Interviewer: What is the target, and where does the binder sit?

Designer: It is an integrase SAM-like N-terminal domain-containing protein from an unclassified Marinobacter, possibly just one domain of it. A 91-residue minibinder lays its second and third helices against a mostly helical site that includes the target's N-terminus. The structures are computed rather than measured, as is every verdict on whether binding rises, falls or holds.

Interviewer: The target sequence is: MHWISRFVLFHNLRDPQTMAQEEQNQFLGYLADRLNVSRARLNQARQALAFFYEDVLDKSPEAAVA

The starting binder is: NAKAKEKEEGLSSMDQIILETGVFALYYALNQFKKAVKKGNGEKALKIAIKAVRRIVRKVIKKAPGVKKEVKKEEKKVIKEIKKEEKKAKQ

Predicted complex (target, then binder):
């Protein structure tokens, strides 16, 4: 399951570096409330987002340089 | 049952999710490099892009050691594309 791709699509292909916790909460809420995904799948999505933003997505040195 | 649904996603659902997230991040880094090349910052951006790719792979392997072979394969593909794009920009 490509959770980060679905997250970005949910937000209309917005650049993930412009998104933060609020956008993550909106997506997770959509999964829970509209799609009724299982608790296990919701936890997987939450962990995918955490890994992406906390570990693999650099807070863009290029953006900081600009 | 919820457990049966989780197993449809492969051998280790969490390992597969970590791999997929890492692969997304690798191609995101490639896309950021392509943008930097179009702005004329290709040489400086090359170092940054390679460091980002190596860091992403390291983080994926740390969190999901079982996907090491697959993420290393994607690493090679992305580094090759980064170098190809930088070479094309120098022509």
């Amino acid at each position: 399951m490509h959770w980060i791709s679905r997250f970005v699509l949910f937000h209309n292909l917005r650049d993930p570096q412009t998104m933060a916790q609020e956008e993550q909460n909106q997506f997770l809420g959509y999964l829970a409330d509209r799609l009724n995904v299982s608790r296990a799948r919701l936890n997987q999505a939450r962990q995918a987002l955490a890994f992406f933003y906390e570990d693999v997505l650099d807070k863009s040195p290029e953006a900081a340089v600009a | 049952n919820a457990k049966a649904k989780e197993k449809e996603e492969g051998l280790s659902s969490m390992d597969q999710i970590i791999l997929e997230t890492g692969v997304f991040a690798l191609y995101y880094a490639l896309n950021q490099f392509k943008k930097a090349v179009k702005k004329g910052n290709g040489e400086k951006a090359l170092k940054i892009a390679i460091k980002a790719v190596r860091r992403i792979v390291r983080k994926v392997i740390k969190k999901a050691p079982g996907v090491k072979k697959e993420v290393k394969k994607e690493e090679k593909k992305v580094i090759k594309e980064i170098k190809k794009e930088e070479k094309k920009a120098k022509q």

Each step alters the best design so far, the template. First comes K59I+K63G, in helix 3. Binder Lys59 and Lys63 both lie against target Phe51, and Lys59 also meets target Asp55. Is the pair harmful or helpful?

Designer: Very harmful, the prediction says. Ile59 keeps both neighbours, but Gly63 has no steady contact and the binder shifts. Binder Val60 leaves Phe51, and binder Arg55 loses its hydrogen bond to the Asp55 backbone. Glycine may both remove packing and loosen the helix, though neither substitution is isolated.

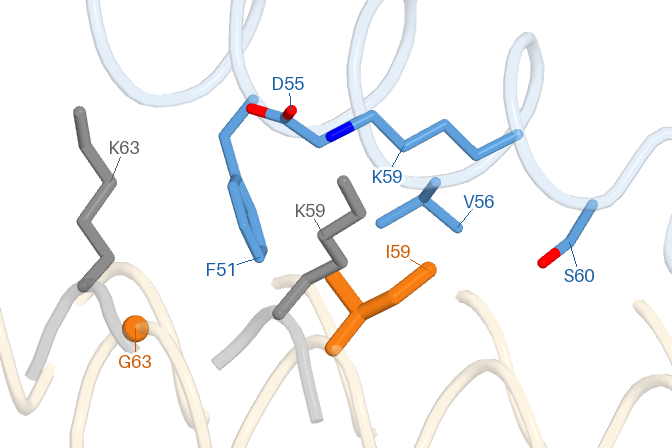
K59I+K63G near target Phe51 and Asp55, with old side chains gray, new ones orange and target residues blue. The close-ups each come from a single predicted structure, whose polar contacts are dashed; the description keeps to bonds found in a majority of the models.

Interviewer: Binder Tyr28 hydrogen-bonds to target Asp15 and Gln17 and touches Pro16 and Leu57. Binder Arg55 bonds to the target backbone at Asp55 and Val56. Could Y28T+R55K weaken the interaction?

Designer: Yes, it likely weakens it greatly. No reliable binding arrangement emerges. Threonine lacks tyrosine's reach and lysine has fewer hydrogen-bond donors than arginine, so either could be responsible.

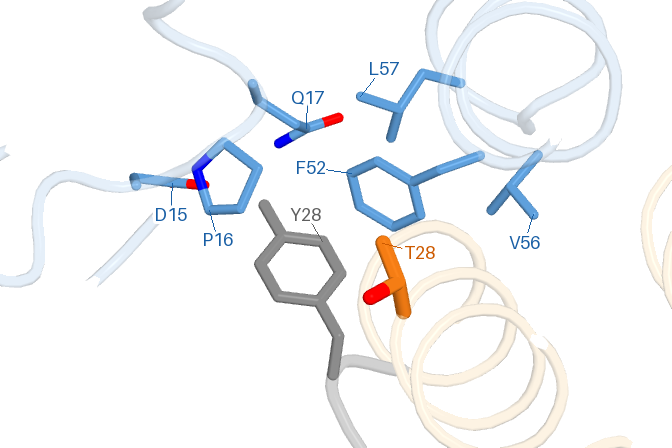
Y28T beside target Asp15, Pro16, Gln17 and Leu57.

Interviewer: E6A+Y28R replaces that same tyrosine, along with binder Glu6, which has no steady target contact. Is it likely to hurt?

Designer: Yes, it likely hurts badly, and the binder's placement is again uncertain. Arginine might seem suited to target Asp15, but a flexible charged chain may be a poor stand-in for a flat ring.

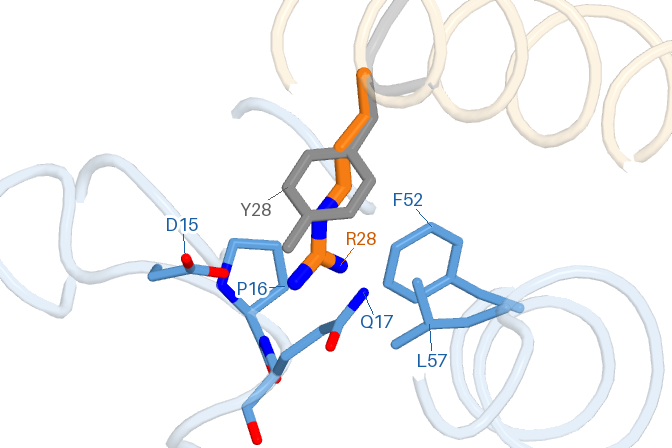
Y28R laid onto the earlier pose, near target Asp15, Pro16 and Gln17.

Interviewer: Binder Met14 rests on target Gln47, and binder Val60 on target Phe51. Might M14Y+V60L bind more poorly?

Designer: Yes, much poorer binding is expected, with no trustworthy pose. Both replacements are bulkier, so crowding is plausible, but I cannot say at which position.

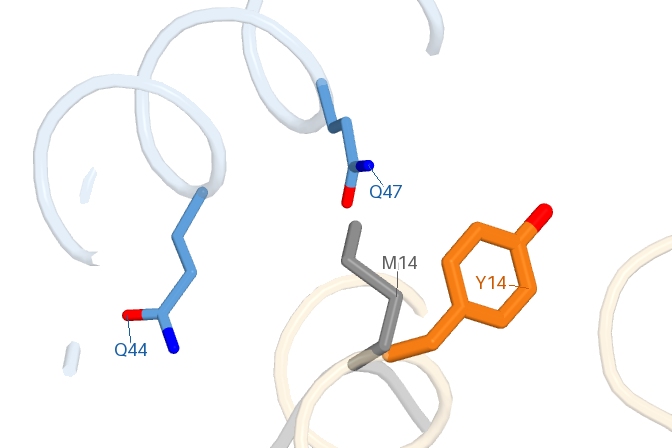
M14Y beside target Gln44 and Gln47.

Interviewer: Does E6A alone, at that non-contacting position in helix 1, give the target a stronger partner?

Designer: No, an equivalent one is predicted, and the template stays. Ala6 makes no steady contact either. This points to Y28R as the damaging half of the earlier pair.

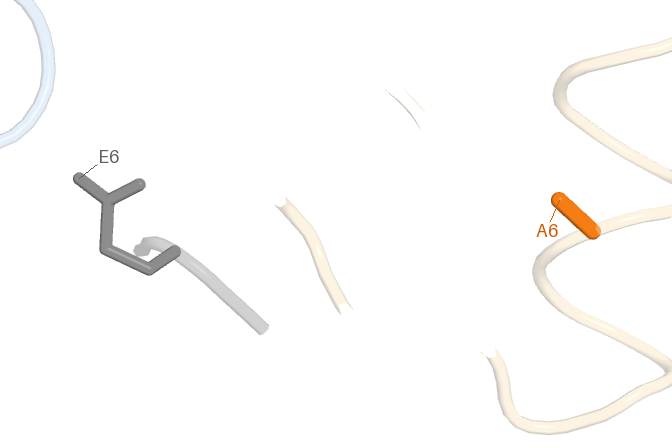
E6A, with the old binder laid onto the new pose and no target residue close enough to draw.

Interviewer: Binder Ser13 grazes target Gln44, while binder Glu20 lies against target Met1 and His2 and hydrogen-bonds to their backbone. Explain whether S13Y+E20Y gains or loses affinity.

Designer: It loses a great deal of predicted affinity. Tyr13 still only brushes Gln44, and Tyr20 keeps the packing but not the hydrogen bonds. A carboxylate probably suits the backbone donors at the target's N-terminus, although Tyr13 may share the blame.

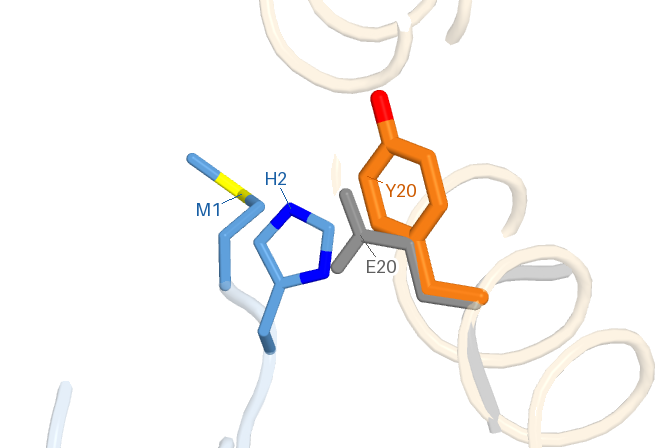
E20Y beside target Met1 and His2.

Interviewer: Binder Thr21, in helix 2, sits among target Ile4, Phe51 and Phe52. Is T21V harmful or helpful?

Designer: Helpful, according to the prediction, and T21V joins the template. Valine keeps those contacts and adds target Ala48. It has nearly threonine's shape, with a methyl replacing the hydroxyl, so it probably spares the cost of burying a polar group in an oily patch.

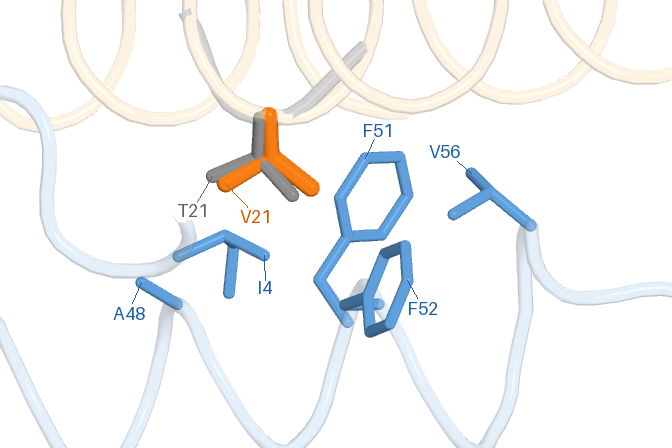
T21V among target Ile4, Ala48, Phe51 and Phe52.

Interviewer: Binder Ile17 contacts target Trp3, Gln44 and Ala48, and binder Gln32 skims target Asp15, Gln17 and Ala66. Could I17T+Q32R weaken the interaction?

Designer: Unlikely; it should stay similar, so neither is kept. Thr17 loses Trp3, while Arg32 hydrogen-bonds to target Gln17 and the Ala63 backbone. Binder Ser13 also gains a bond to Gln44. Such bonds may add little where water competes for the same groups.

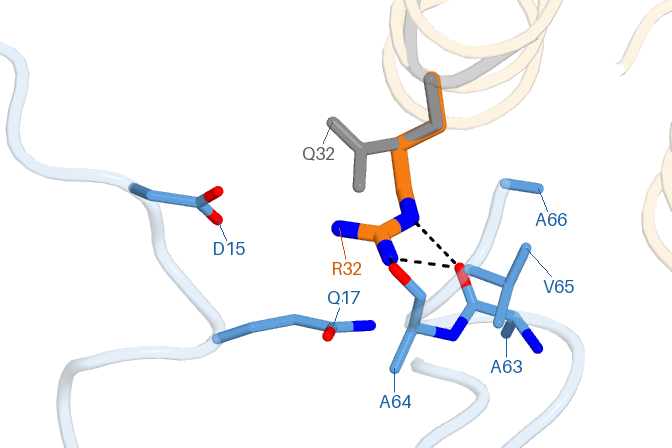
Q32R near target Asp15, Gln17, Ala63 and Ala66.

Interviewer: Binder Ser12 is a loop residue without a steady contact, and binder Ala25 faces target Phe52 and Val56. Is S12N+A25Q likely to hurt?

Designer: Yes, it likely hurts severely, and the binder cannot be placed with confidence. I suspect glutamine is too large for the alanine's space, though the pair alone cannot establish that.

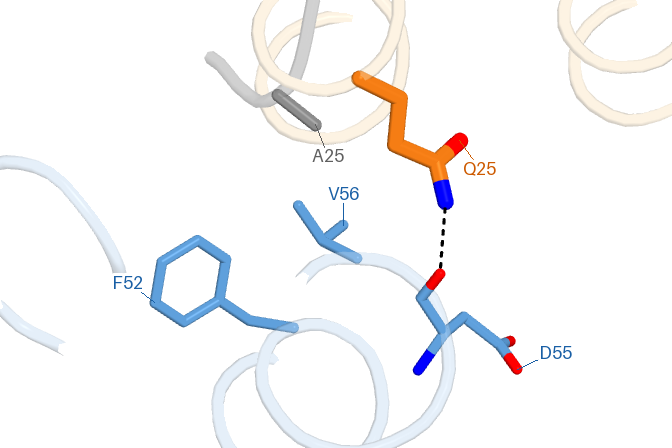
A25Q beside target Phe52, Asp55 and Val56.

Interviewer: Might A25L, on its own against those same hydrophobic residues, bind more poorly?

Designer: Yes, far poorer binding is expected, again without a dependable pose. Leucine matches the patch's chemistry, so size is the likelier problem, as with glutamine. Alanine probably lets helix 2 approach closely.

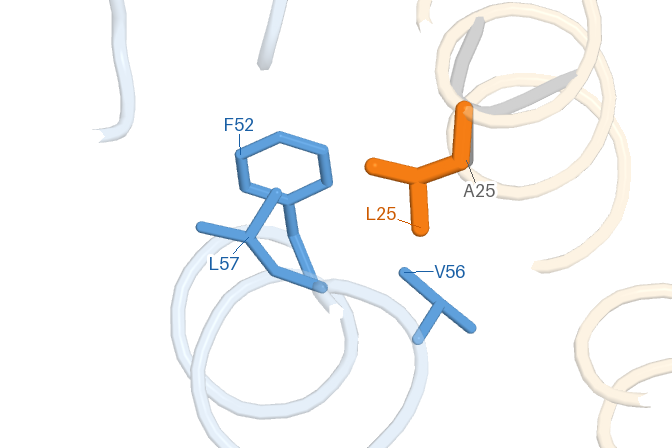
A25L laid onto the earlier pose, near target Phe52, Val56 and Leu57.

Interviewer: K59A trims the binder lysine that touches target Phe51 and Asp55. Does it make a stronger partner than the template?

Designer: No, an equivalent one is predicted, so the template stands. Ala59 still reaches Phe51 but not Asp55. Binder Arg55 loses its bond to the Asp55 backbone, and binder Ala25 loses target Val56. The lysine's length and charge seem dispensable.

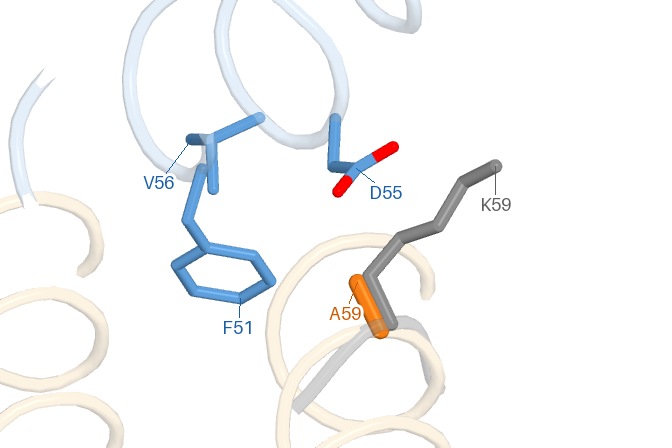
K59A beside target Phe51, Asp55 and Val56.

Interviewer: In the template, binder Arg55 bonds to the backbone of target Asp55 and Val56. Explain whether R55H+K59A, which also trims that lysine, gains or loses affinity.

Designer: It gains predicted affinity, and both substitutions enter the template. His55 keeps both backbone bonds and also nestles against target Val56, Lys59, Ser60 and Pro61. Binder Ala59 touches Phe51, while binder Ala25 and Tyr28 lose target Val56 and Leu57, respectively. Since K59A alone looks neutral, the histidine probably supplies the gain, at least alongside alanine, by combining hydrogen bonding with a compact ring's packing.

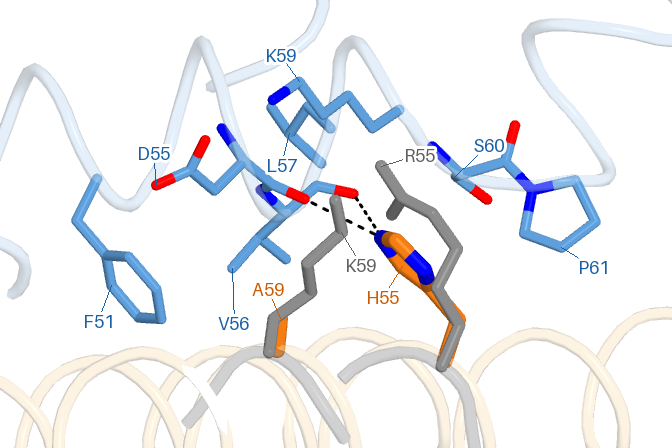
R55H+K59A near target Phe51, Asp55, Val56, Lys59, Ser60 and Pro61.

Interviewer: Binder Tyr28 still bonds to target Asp15 and Gln17 and lies on Pro16. Could Y28W weaken the interaction?

Designer: Yes, it likely weakens it. Tryptophan contacts target Pro16, Gln17 and Leu57 but makes neither hydrogen bond. An aromatic ring appears to do only part of the job, with tyrosine's hydroxyl doing the rest.

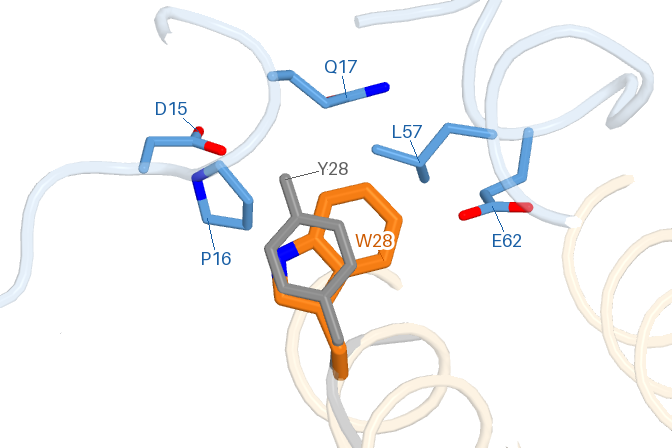
Y28W beside target Asp15, Pro16, Gln17 and Leu57.

Interviewer: Neither Glu6 nor Lys34 of the binder steadily touches the target. Is E6A+K34R likely to hurt?

Designer: No, the interaction probably stays the same, and the pair is not kept. Both new side chains remain outside the interface, which presumably explains it.

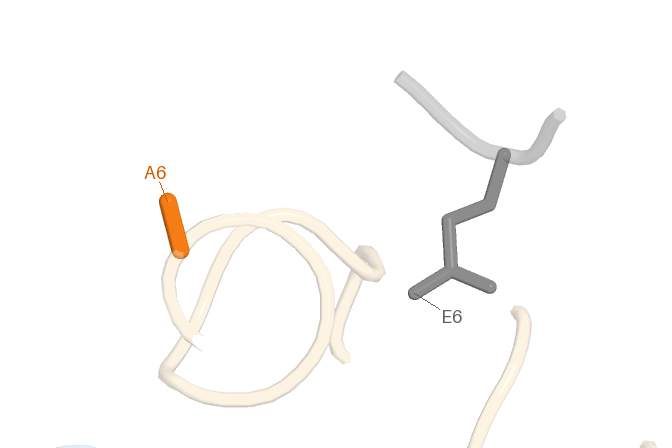
E6A, with the old binder overlaid on the new pose and no target residue within drawing range.

Interviewer: Y28W+I48L replaces the hydrogen-bonding tyrosine together with binder Ile48, which leans on target Glu62. Might this variant bind more poorly?

Designer: Yes, poorer binding is expected. Leu48 keeps the Glu62 contact, while Trp28 again lacks the bonds to Asp15 and Gln17. The result resembles Y28W alone, so tryptophan is the likely cause.

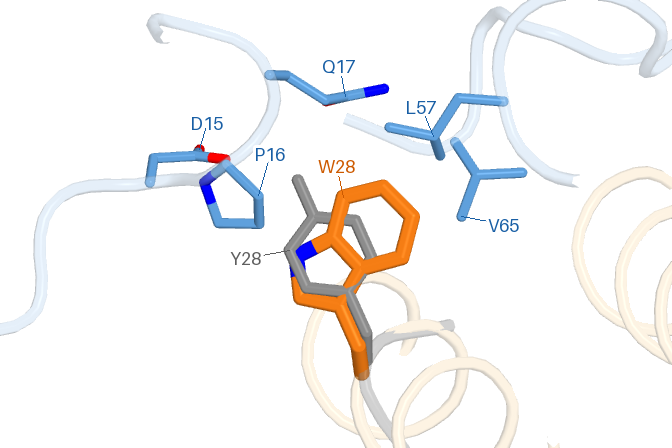
Y28W near target Asp15, Pro16, Gln17, Leu57 and Val65.

Interviewer: I17T alone changes the binder isoleucine lying on target Trp3, Gln44 and Ala48. Does the target get a stronger partner?

Designer: No, a comparable one is expected, so isoleucine stays. Threonine holds Gln44 and Ala48 but gives up Trp3, and binder Glu20 loses its bond to the target His2 backbone. The contacts do not explain why those losses cost so little.

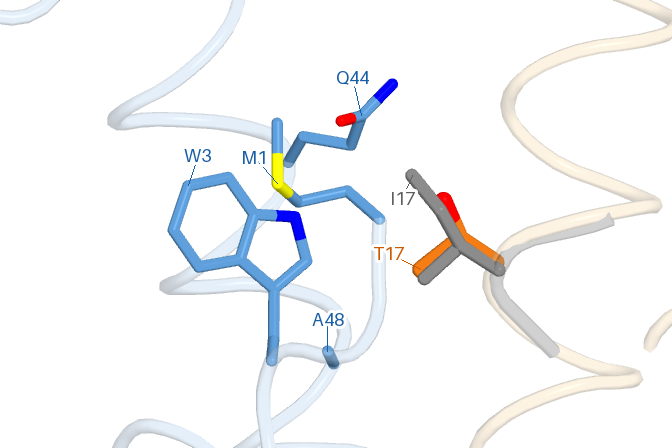
I17T among target Met1, Trp3, Gln44 and Ala48.

Interviewer: Binder Phe24, in helix 2, covers target Ile4, Ser5 and Phe52. Explain whether F24I gains or loses affinity.

Designer: It is predicted to lose affinity heavily. Of those contacts, isoleucine keeps only Ile4, and a new one between binder Lys51 and target Pro61 does not compensate. Hydrophobicity alone seems insufficient: the broad ring probably spans a gap that a shorter, branched chain cannot.

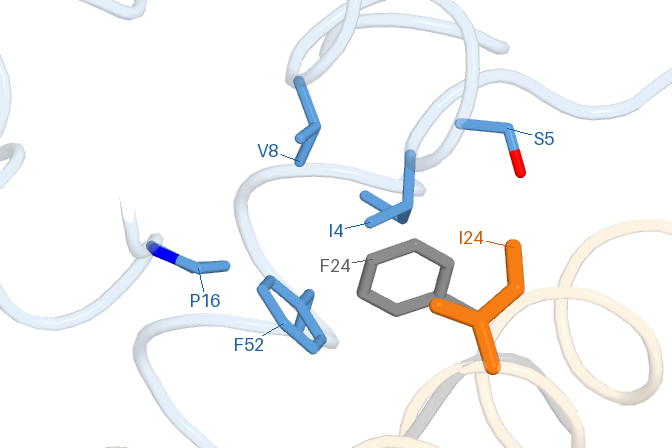
F24I near target Ile4, Ser5, Val8 and Phe52.

Interviewer: In helix 3, binder Ile48 touches target Glu62, and binder Ile56 now only just reaches target Val56. Is I48L+I56T harmful or helpful?

Designer: Neither, by the prediction, and the template is unchanged. Leu48 has no steady contact here, while Thr56 settles against Val56. The effects may cancel, or both positions may matter little.

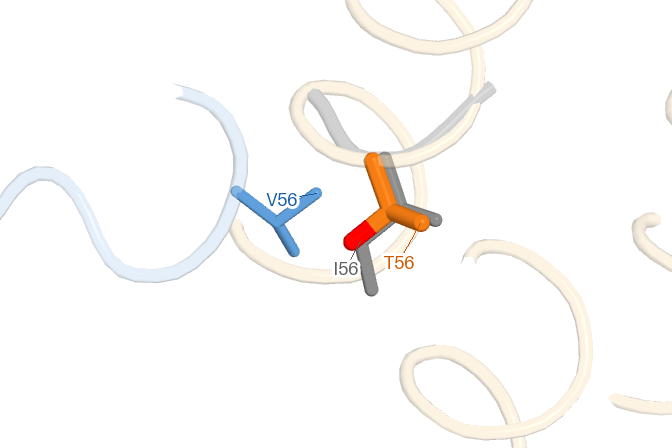
I56T beside target Val56.

Interviewer: Binder Ala2 sits in the opening loop, with no lasting target contact. Could A2P weaken the interaction?

Designer: Unlikely; it should stay similar, and alanine is retained. Proline makes no steady contact either, and its rigid backbone is probably harmless so near the chain's end.

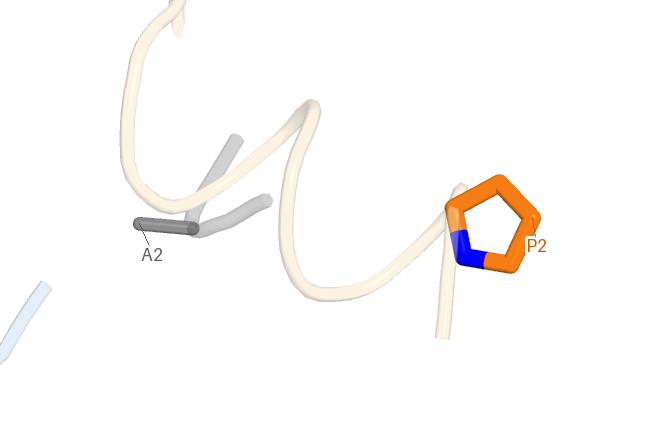
A2P, with the old binder laid onto the new pose and no target residue near enough to show.

Interviewer: Which design comes out best across these steps?

Designer: The one carrying T21V+R55H+K59A. It is predicted to bind better than the start, and its interface is modelled with confidence.

Its sequence is: NAKAKEKEEGLSSMDQIILEVGVFALYYALNQFKKAVKKGNGEKALKIAIKAVRHIVRAVIKKAPGVKKEVKKEEKKVIKEIKKEEKKAKQ

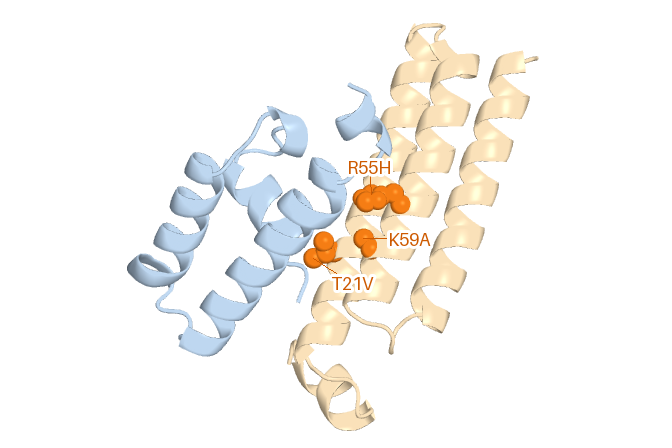
The whole final complex, with the target pale blue, the binder pale orange and side chains that differ from the start as orange spheres.

Interviewer: What does this target want from a binder?

Designer: The predictions favor a closely fitted hydrophobic face on helix 2, over target Ile4, Ala48, Phe51 and Phe52. That means valine rather than threonine at binder position 21, a phenyl ring at 24 and a tiny side chain at 25. Polar anchors flank this face: binder Tyr28 for target Asp15 and Gln17 and, less certainly, binder Glu20 for the target's N-terminal backbone.

On helix 3, they favor His55, which bonds to the target backbone while packing against it, paired with Ala59. Binder Ile18, Val60 and Lys63 also surround target Phe51, and binder Met14 meets target Gln47, though none is tested alone. Binder positions 17, 48 and 56 look more forgiving, and substitutions confined to non-contacting positions bring no predicted gain.

They argue against enlarging Ala25, removing the ring of Phe24 or replacing Tyr28, even with tryptophan. On the weaker evidence of paired substitutions, they also discourage glycine at binder position 63, tyrosine at 20 and extra bulk at 14 and 60.